The binding site on signal peptidase I from an Acidimicrobiia bacterium posed a problem of mixed chemistry. Its strands and loops presented aromatic and aliphatic side chains beside positively charged arginines, so a binder had to cover an oily surface while accommodating charge. The binder here was a nanobody, numbered sequentially along its chain rather than by an antibody scheme. All structures and changes in binding were computed, not measured.

Target sequence, possibly a single domain: MSRLRLFLTAVSATVVGFLARYVARFEAVDASMAPTIRAGDYLVATRLTGSSSRSVPPSTLVVFPHPTEADMLLVKRVVAVAGDTVGIHGGRLSVNQTALAQPWAQGALAGKGDWKLGKGQMFVLSDNRTVDTADSRTFGPIDTRSGVWRVRFRYWPISRIGAIGD

Starting nanobody: QVQLVESGGGLVQPGGSLRLSCAASGFTISDHLMSWVRQAPGEGFEWVSSIFPGGKIVDGDSAKGRFTTSRDDAKNTLYLQMSNLQPEDTGVYYCATTMETENGGPEESWGQGTQVTVSS

Co-folded model of the target and the binder:
Amino acid sequence: MSRLRLFLTAVSATVVGFLARYVARFEAVDASMAPTIRAGDYLVATRLTGSSSRSVPPSTLVVFPHPTEADMLLVKRVVAVAGDTVGIHGGRLSVNQTALAQPWAQGALAGKGDWKLGKGQMFVLSDNRTVDTADSRTFGPIDTRSGVWRVRFRYWPISRIGAIGD
Amino acid sequence: QVQLVESGGGLVQPGGSLRLSCAASGFTISDHLMSWVRQAPGEGFEWVSSIFPGGKIVDGDSAKGRFTTSRDDAKNTLYLQMSNLQPEDTGVYYCATTMETENGGPEESWGQGTQVTVSS
Repeated sequence: MSRLRLFLTAVSATVVGFLARYVARFEAVDASMAPTIRAGDYLVATRLTGSSSRSVPPSTLVVFPHPTEADMLLVKRVVAVAGDTVGIHGGRLSVNQTALAQPWAQGALAGKGDWKLGKGQMFVLSDNRTVDTADSRTFGPIDTRSGVWRVRFRYWPISRIGAIGD
Repeated sequence: QVQLVESGGGLVQPGGSLRLSCAASGFTISDHLMSWVRQAPGEGFEWVSSIFPGGKIVDGDSAKGRFTTSRDDAKNTLYLQMSNLQPEDTGVYYCATTMETENGGPEESWGQGTQVTVSS
């Protein structure tokens, strides 16, 4: 069975090969985060260190390597961080046993499960649930040591330029 | 031809202030995303701030509360007013803009940078 592939194009080097240490650029290539992030959007993101994962604001957008697919980058929304518990039952998302409002979401929340997040972990979900995409419901929490970037703003196309997730 | 020339860097004591300028030519800066990015010795680049075509400004974590980005459209010049400078702010400061390539995607153009040194 073929899995629907999700890609972000890797960052174009700007001037110096050290850019990936603190700031990076990404192109969104699918609809998993639509309408928040649409295919063809270009994003600026800043590096998350392992120690900063507990200070990530709720609903932060992140870019990270797919846990099991080589050379694939994903963009998703953080709904829970280290120390949290996540439950998905009957189409409802709870974090620490409290229902979490999801004003960004498109479509019904499928799947079920319970997760306890350890140190350096984040639970991530697609905004667009009307398409078949992978997120933490499929691969579990992600680890910030995998190379996680916080999305700061969309910078292209010019007609859609602006802050996202702030 | 697109050119960006930074100036206004220098040596300043901790707690001091500097105003950086980025003179642009070959395009109208109010039509583009303009950004300040810095690089400390031996480090990667750090995003400082950006100003959008509509004039909205977004700041990186290090700039919030201390640095102010502005744009003078008549002079086609981007500014960074830095206050309460600390040794950690030492580095080369670049301005950058995003341009459309022949293929319709974005590409950055960068200036040469201006050195800021915060030291007693």

Each mutant was built on the running best, initially this starting nanobody, and compared with it. Mutations always refer to the binder.

## Mutant 1: positions 105 and 106

In CDR3, p.Gly105Trp replaced a glycine that grazed target Trp156, and p.Pro106Leu replaced a proline nestled against target Tyr42, Tyr155 and Trp156. With both introduced, binding was predicted to weaken sharply. The mutant could not be placed reliably on the target. Added bulk or an altered loop shape may have spoiled the fit.

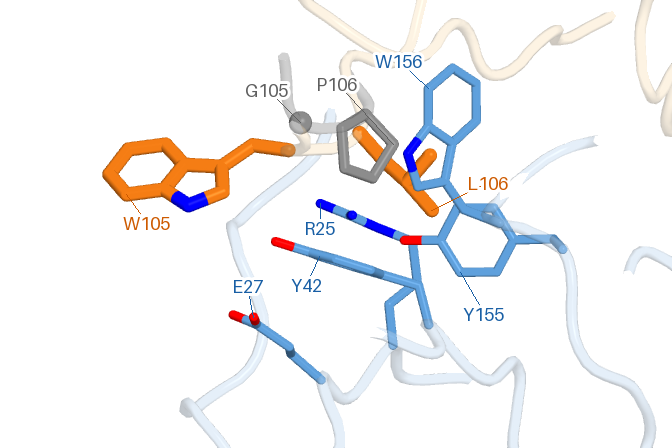
Mutations p.Pro106Leu and p.Gly105Trp are overlaid on the earlier pose near target Tyr42, Tyr155 and Trp156, with old side chains gray, new ones orange and target residues blue. In every panel, a dashed line is a polar contact in that particular model; the text follows the consensus of the predictions, so the two can differ.

## Mutant 2: positions 50, 52 and 100

This mutant combined p.Ser50Asn and p.Phe52Leu in CDR2 with p.Glu100Asn in CDR3. On the target, Ser50 had touched Phe153, Phe52 had covered Phe153, Ile161 and Gly162, and Glu100 had rested against Trp156. Predicted affinity stood far below that of the running best. No dependable pose emerged, and the three mutations could not be judged separately.

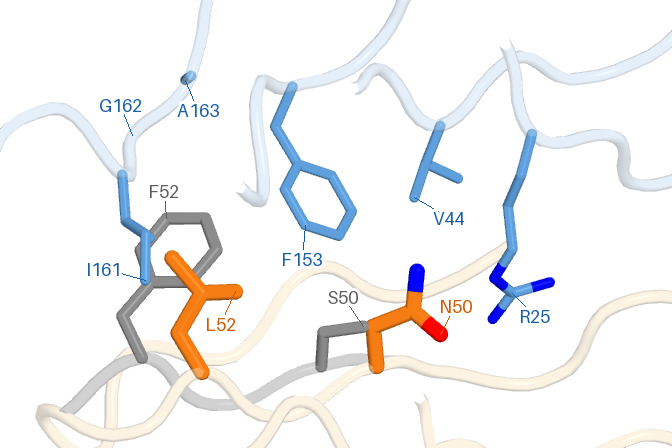
Mutations p.Phe52Leu and p.Ser50Asn are shown with target Phe153, Ile161 and Gly162.

## Mutant 3: positions 33 and 104

In CDR1, p.Leu33Ile altered a residue lying against target Phe153, Tyr155 and Ile161, while p.Gly104Arg replaced a CDR3 glycine that skimmed Trp156. The computed verdict was strongly detrimental, with the binding mode left uncertain. Isoleucine branches nearer the backbone than leucine, and arginine is much larger than glycine, so either could have disturbed the fit.

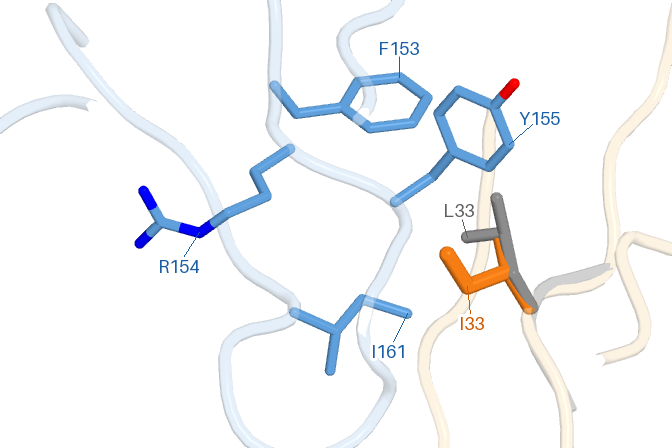
Mutation p.Leu33Ile is overlaid on the earlier pose beside target Phe153, Tyr155 and Ile161.

## Mutant 4: position 106

Alone, p.Pro106Thr replaced the proline contacting target Tyr42, Tyr155 and Trp156. As long as it was included, the binder was expected to underperform the running best badly, and no credible pose was found. Proline restricts the backbone and offers a nonpolar ring to aromatic faces, and threonine probably supplied neither property.

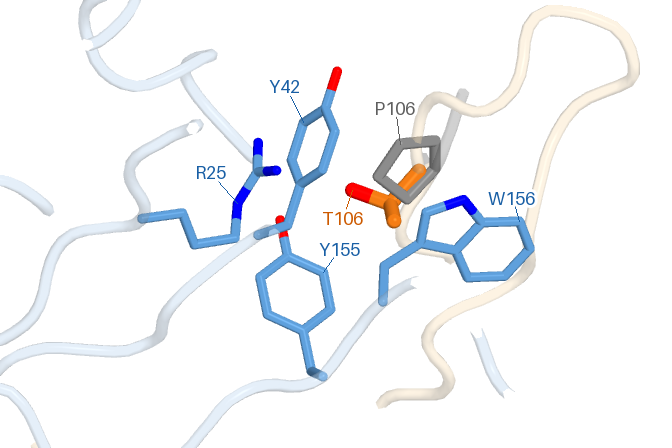
Mutation p.Pro106Thr is overlaid on the earlier pose among target Tyr42, Tyr155 and Trp156.

## Mutant 5: positions 33, 50 and 52

Together, p.Leu33Gln, p.Ser50Asp and p.Phe52Leu changed three residues that met target Phe153. On this prediction, they would make binding much weaker. The complex was too uncertain to yield contacts, but an amide and a carboxylate would plausibly pay to shed water against such an oily patch.

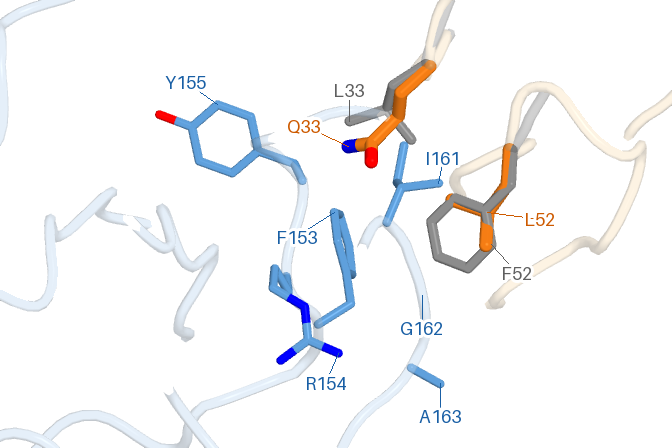
Mutations p.Phe52Leu and p.Leu33Gln are overlaid on the earlier pose near target Phe153, Tyr155 and Ile161.

## Mutant 6: position 58

In CDR2, p.Val58Leu lengthened a side chain touching target Phe153. With it introduced, binding was predicted to improve. Leu58 kept that contact and also reached target Ala163, suggesting that the longer hydrocarbon filled spare room. This mutant became the running best.

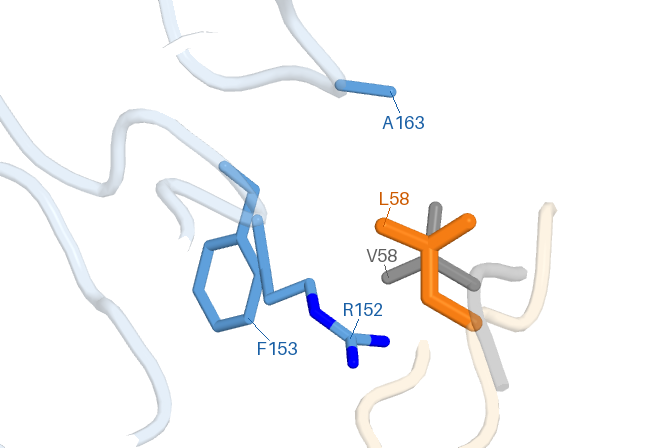
Mutation p.Val58Leu is shown with target Arg152, Phe153 and Ala163.

## Mutant 7: positions 31, 98 and 103

This mutant carried p.Asp31Glu in CDR1 with p.Thr98Ile and p.Asn103Gly in CDR3. Only Thr98 had engaged the target consistently, at Tyr155 and Trp156. Predicted affinity stood above that of the running best, and all three mutations were carried forward. Ile98 met the same rings, while Glu31 and Gly103 made no lasting contact. Exchanging a hydroxyl for hydrocarbon may have suited the aromatic surface, although that mutation was not tested alone.

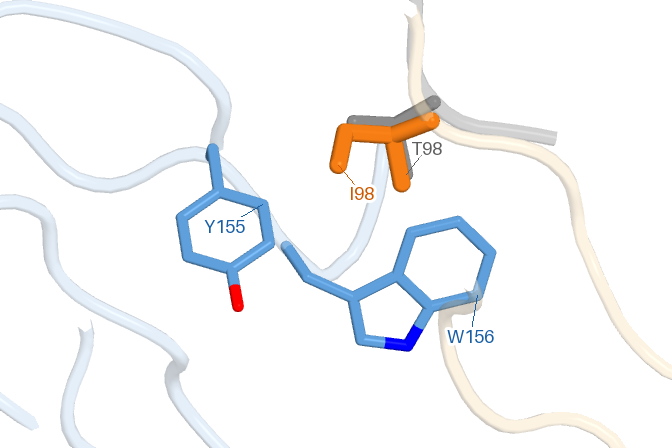
Mutation p.Thr98Ile is shown against target Tyr155 and Trp156.

## Mutant 8: positions 50 and 104

Here p.Ser50Gly removed a side chain adjoining target Phe153, and p.Gly104Arg added one at the edge of Trp156. The computed verdict was heavily detrimental, with no trustworthy pose. Arg104 had also appeared in mutant 3, which made it a suspect, but a loosened CDR2 was equally plausible.

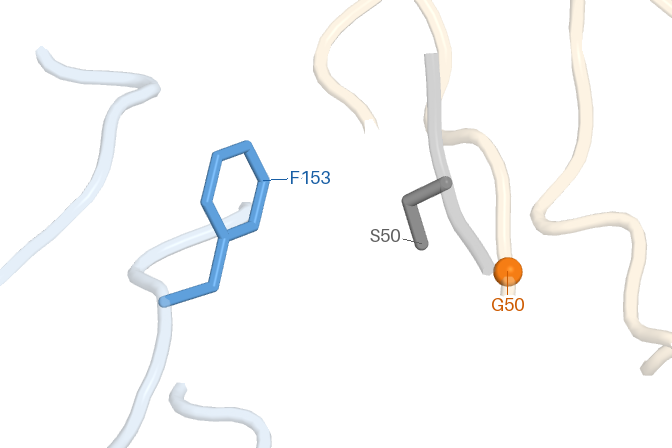
Mutation p.Ser50Gly is shown beside target Phe153.

## Mutant 9: positions 98, 104 and 106

Within CDR3, p.Ile98Asn and p.Pro106Ser replaced residues contacting target Tyr155 and Trp156, the proline also meeting Tyr42, while p.Gly104Leu enlarged the glycine near Trp156. With these included, the binder was expected to trail the running best by a wide margin. Its placement was unresolved. Small polar side chains probably made poor partners for the aromatic cluster.

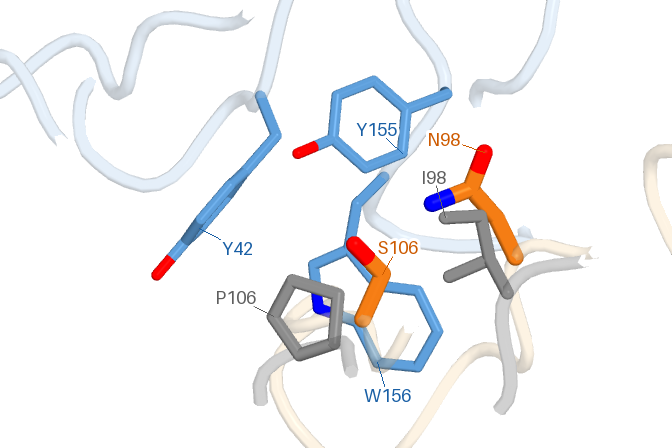
Mutations p.Pro106Ser and p.Ile98Asn are overlaid on the earlier pose near target Tyr42, Tyr155 and Trp156.

## Mutant 10: positions 52 and 101

Mutation p.Phe52Val shrank the residue spanning target Phe153, Ile161 and Gly162, and p.Thr101Asn changed a CDR3 residue without a persistent partner. On this prediction, the pair would make binding stronger, and it joined the running best. Val52 touched only Ile161, and Asn101 stayed unengaged. Elsewhere, binder Ser50 lost contact with target Phe153, while binder Leu33 gained contact with Ile161, as in the starting model. These contacts did not clearly explain the gain.

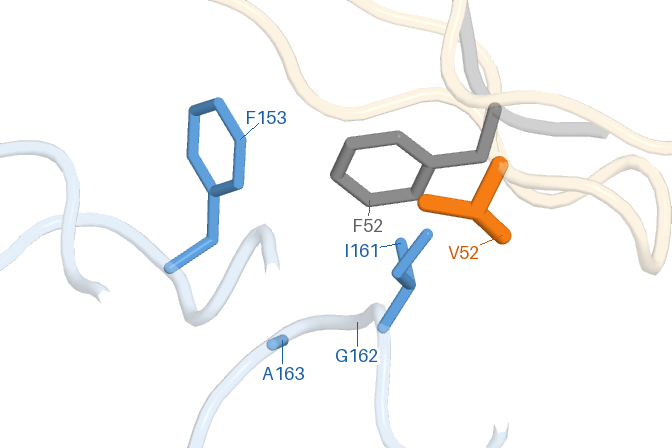
Mutation p.Phe52Val is shown with target Phe153, Ile161, Gly162 and Ala163.

## Mutant 11: positions 52, 58 and 108

Mutations p.Val52Asp and p.Leu58Tyr altered contacts with target Ile161 and Phe153, respectively, while p.Glu108Phe replaced the CDR3 salt-bridge partner of target Arg25. With all three introduced, binding was predicted to weaken greatly, and no convincing pose remained. Losing the ion pair, placing charge against isoleucine or crowding Phe153 could each have contributed.

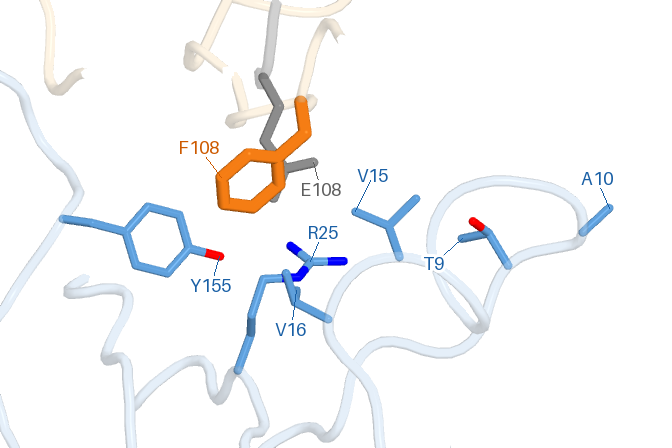
Mutation p.Glu108Phe is shown with target residues including Arg25 and Tyr155.

## Mutant 12: positions 33, 105 and 106

This mutant joined p.Leu33Phe, facing target Phe153, Tyr155 and Ile161, with p.Gly105Gln and p.Pro106Gln, where the old residues had bordered or contacted Trp156. Predicted affinity fell far below that of the running best, and the pose was unreliable. Proline loss was a likely contributor, leaving the other mutations hard to judge.

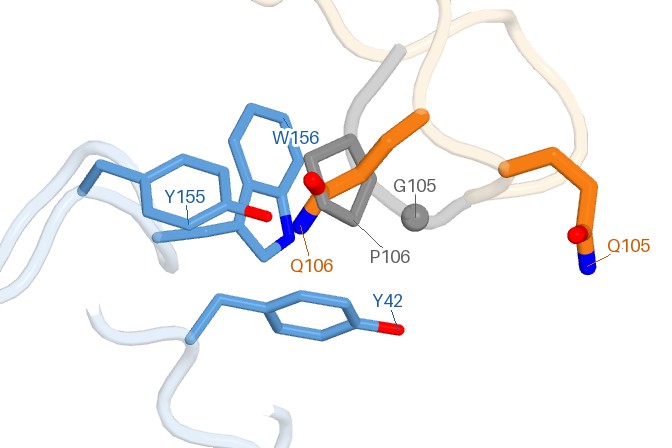
Mutations p.Pro106Gln and p.Gly105Gln are overlaid on the earlier pose near target Tyr42, Tyr155 and Trp156.

## Mutant 13: positions 32 and 56

In CDR1, p.His32Tyr changed a residue with no regular target contact, and in CDR2, p.Lys56Arg changed one that brushed target Ala163. The computed verdict was detrimental. Arg56 nevertheless formed a salt bridge with target Asp166, while Tyr32 found no stable partner. The contacts did not account for the loss, though exposed ion pairs often contribute little because water competes for both charges.

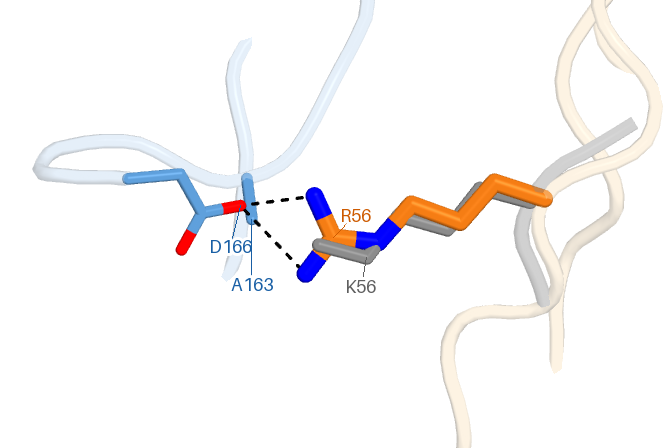
Mutation p.Lys56Arg is shown with target Ala163 and Asp166.

## Mutant 14: positions 53, 59 and 106

In CDR2, p.Pro53Ser replaced a contact with target Ile161 and p.Asp59Thr a glancing one with Arg152, while p.Pro106Lys replaced the proline at the aromatic cluster. With these included, the binder was expected to fall well short of the running best. No pose could be trusted. Removing two prolines may have relaxed both loops while sacrificing nonpolar contact.

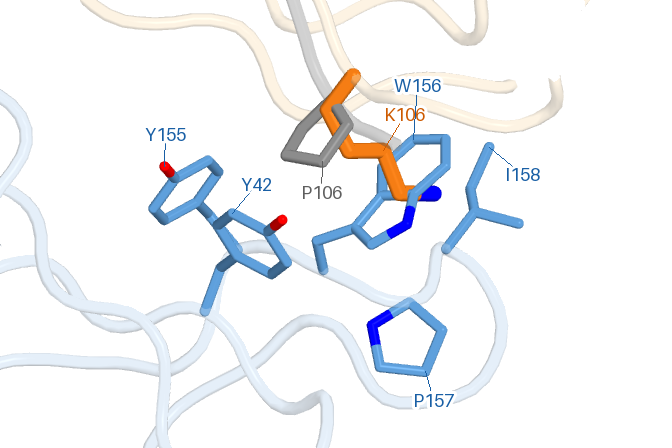
Mutation p.Pro106Lys is overlaid on the earlier pose near target Tyr42, Tyr155 and Trp156.

## Mutant 15: position 106

By itself, p.Pro106Gln put a flexible amide where proline had met target Tyr42, Tyr155 and Trp156. On this prediction, it would make binding far weaker, again without a settled pose. This mutation was thus enough to explain mutant 12, and it supported the inference that the proline ring mattered.

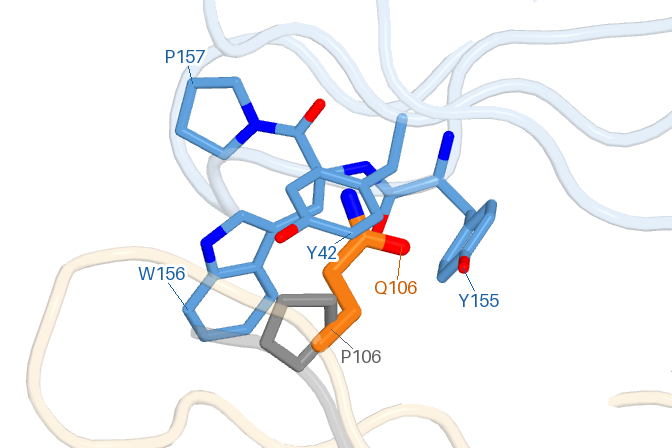
Mutation p.Pro106Gln is overlaid on the earlier pose beside target Tyr42, Tyr155, Trp156 and Pro157.

## Mutant 16: positions 52, 56 and 100

Mutations p.Val52Gly, p.Lys56Arg and p.Glu100Ala changed residues that had touched target Ile161, grazed Ala163 and leaned on Trp156, respectively. With them introduced, binding was predicted to weaken markedly. Gly52 lost its hold on the target, Arg56 only skimmed Ala163, and Ala100 still met Trp156. The vacancy beside Ile161 was a plausible cause, though it was not isolated.

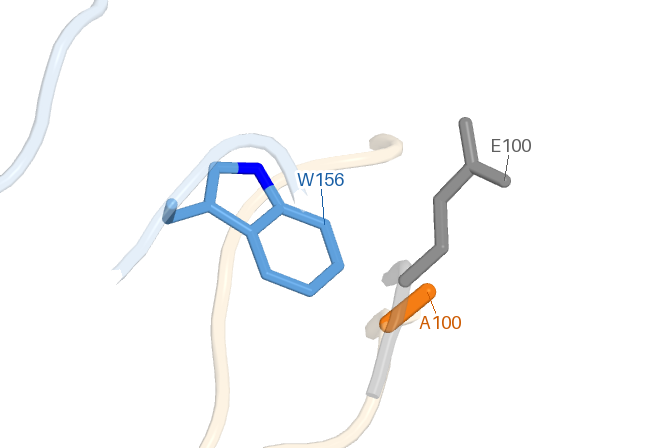
Mutation p.Glu100Ala is shown against target Trp156.

## What the predictions favored

The overall best was mutant 10, carrying p.Asp31Glu, p.Phe52Val, p.Val58Leu, p.Thr98Ile, p.Thr101Asn and p.Asn103Gly. It was predicted to bind far better than the starting nanobody, with moderate confidence in its interface.

Final nanobody: QVQLVESGGGLVQPGGSLRLSCAASGFTISEHLMSWVRQAPGEGFEWVSSIVPGGKILDGDSAKGRFTTSRDDAKNTLYLQMSNLQPEDTGVYYCATIMENEGGGPEESWGQGTQVTVSS

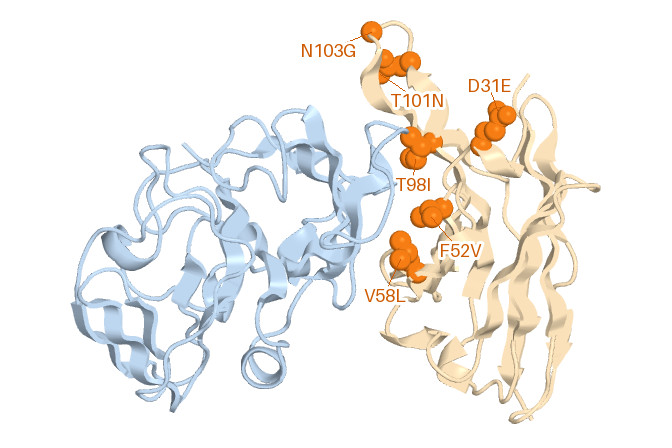
The final complex is shown with the target pale blue, the binder pale orange and side chains that differ from the start as orange spheres.

The predictions favored closely fitted nonpolar side chains over two neighboring patches. Binder Leu33, Trp47, Val52, Pro53 and Leu58 covered the region around target Phe153 and Ile161. Binder Ile98, Glu100 and Pro106 met the aromatic cluster around target Trp156. The evidence from single mutations favored leucine over valine at 58 and, most strongly, proline at 106.

Around these patches, acidic side chains complemented the arginines, with binder Glu108 pairing with target Arg25 and binder Asp61 with target Arg152. Binder Phe45 added a backbone hydrogen bond to target Val23, while binder Lys64 remained near the like charge of Arg152.

Above all, the predictions argued against replacing Pro106. More tentatively, because these mutations came in combinations, they disfavored replacing Leu33 or Ser50, enlarging Gly104 or Gly105, stripping the side chain from position 52, and introducing polar or charged groups against the oily patches.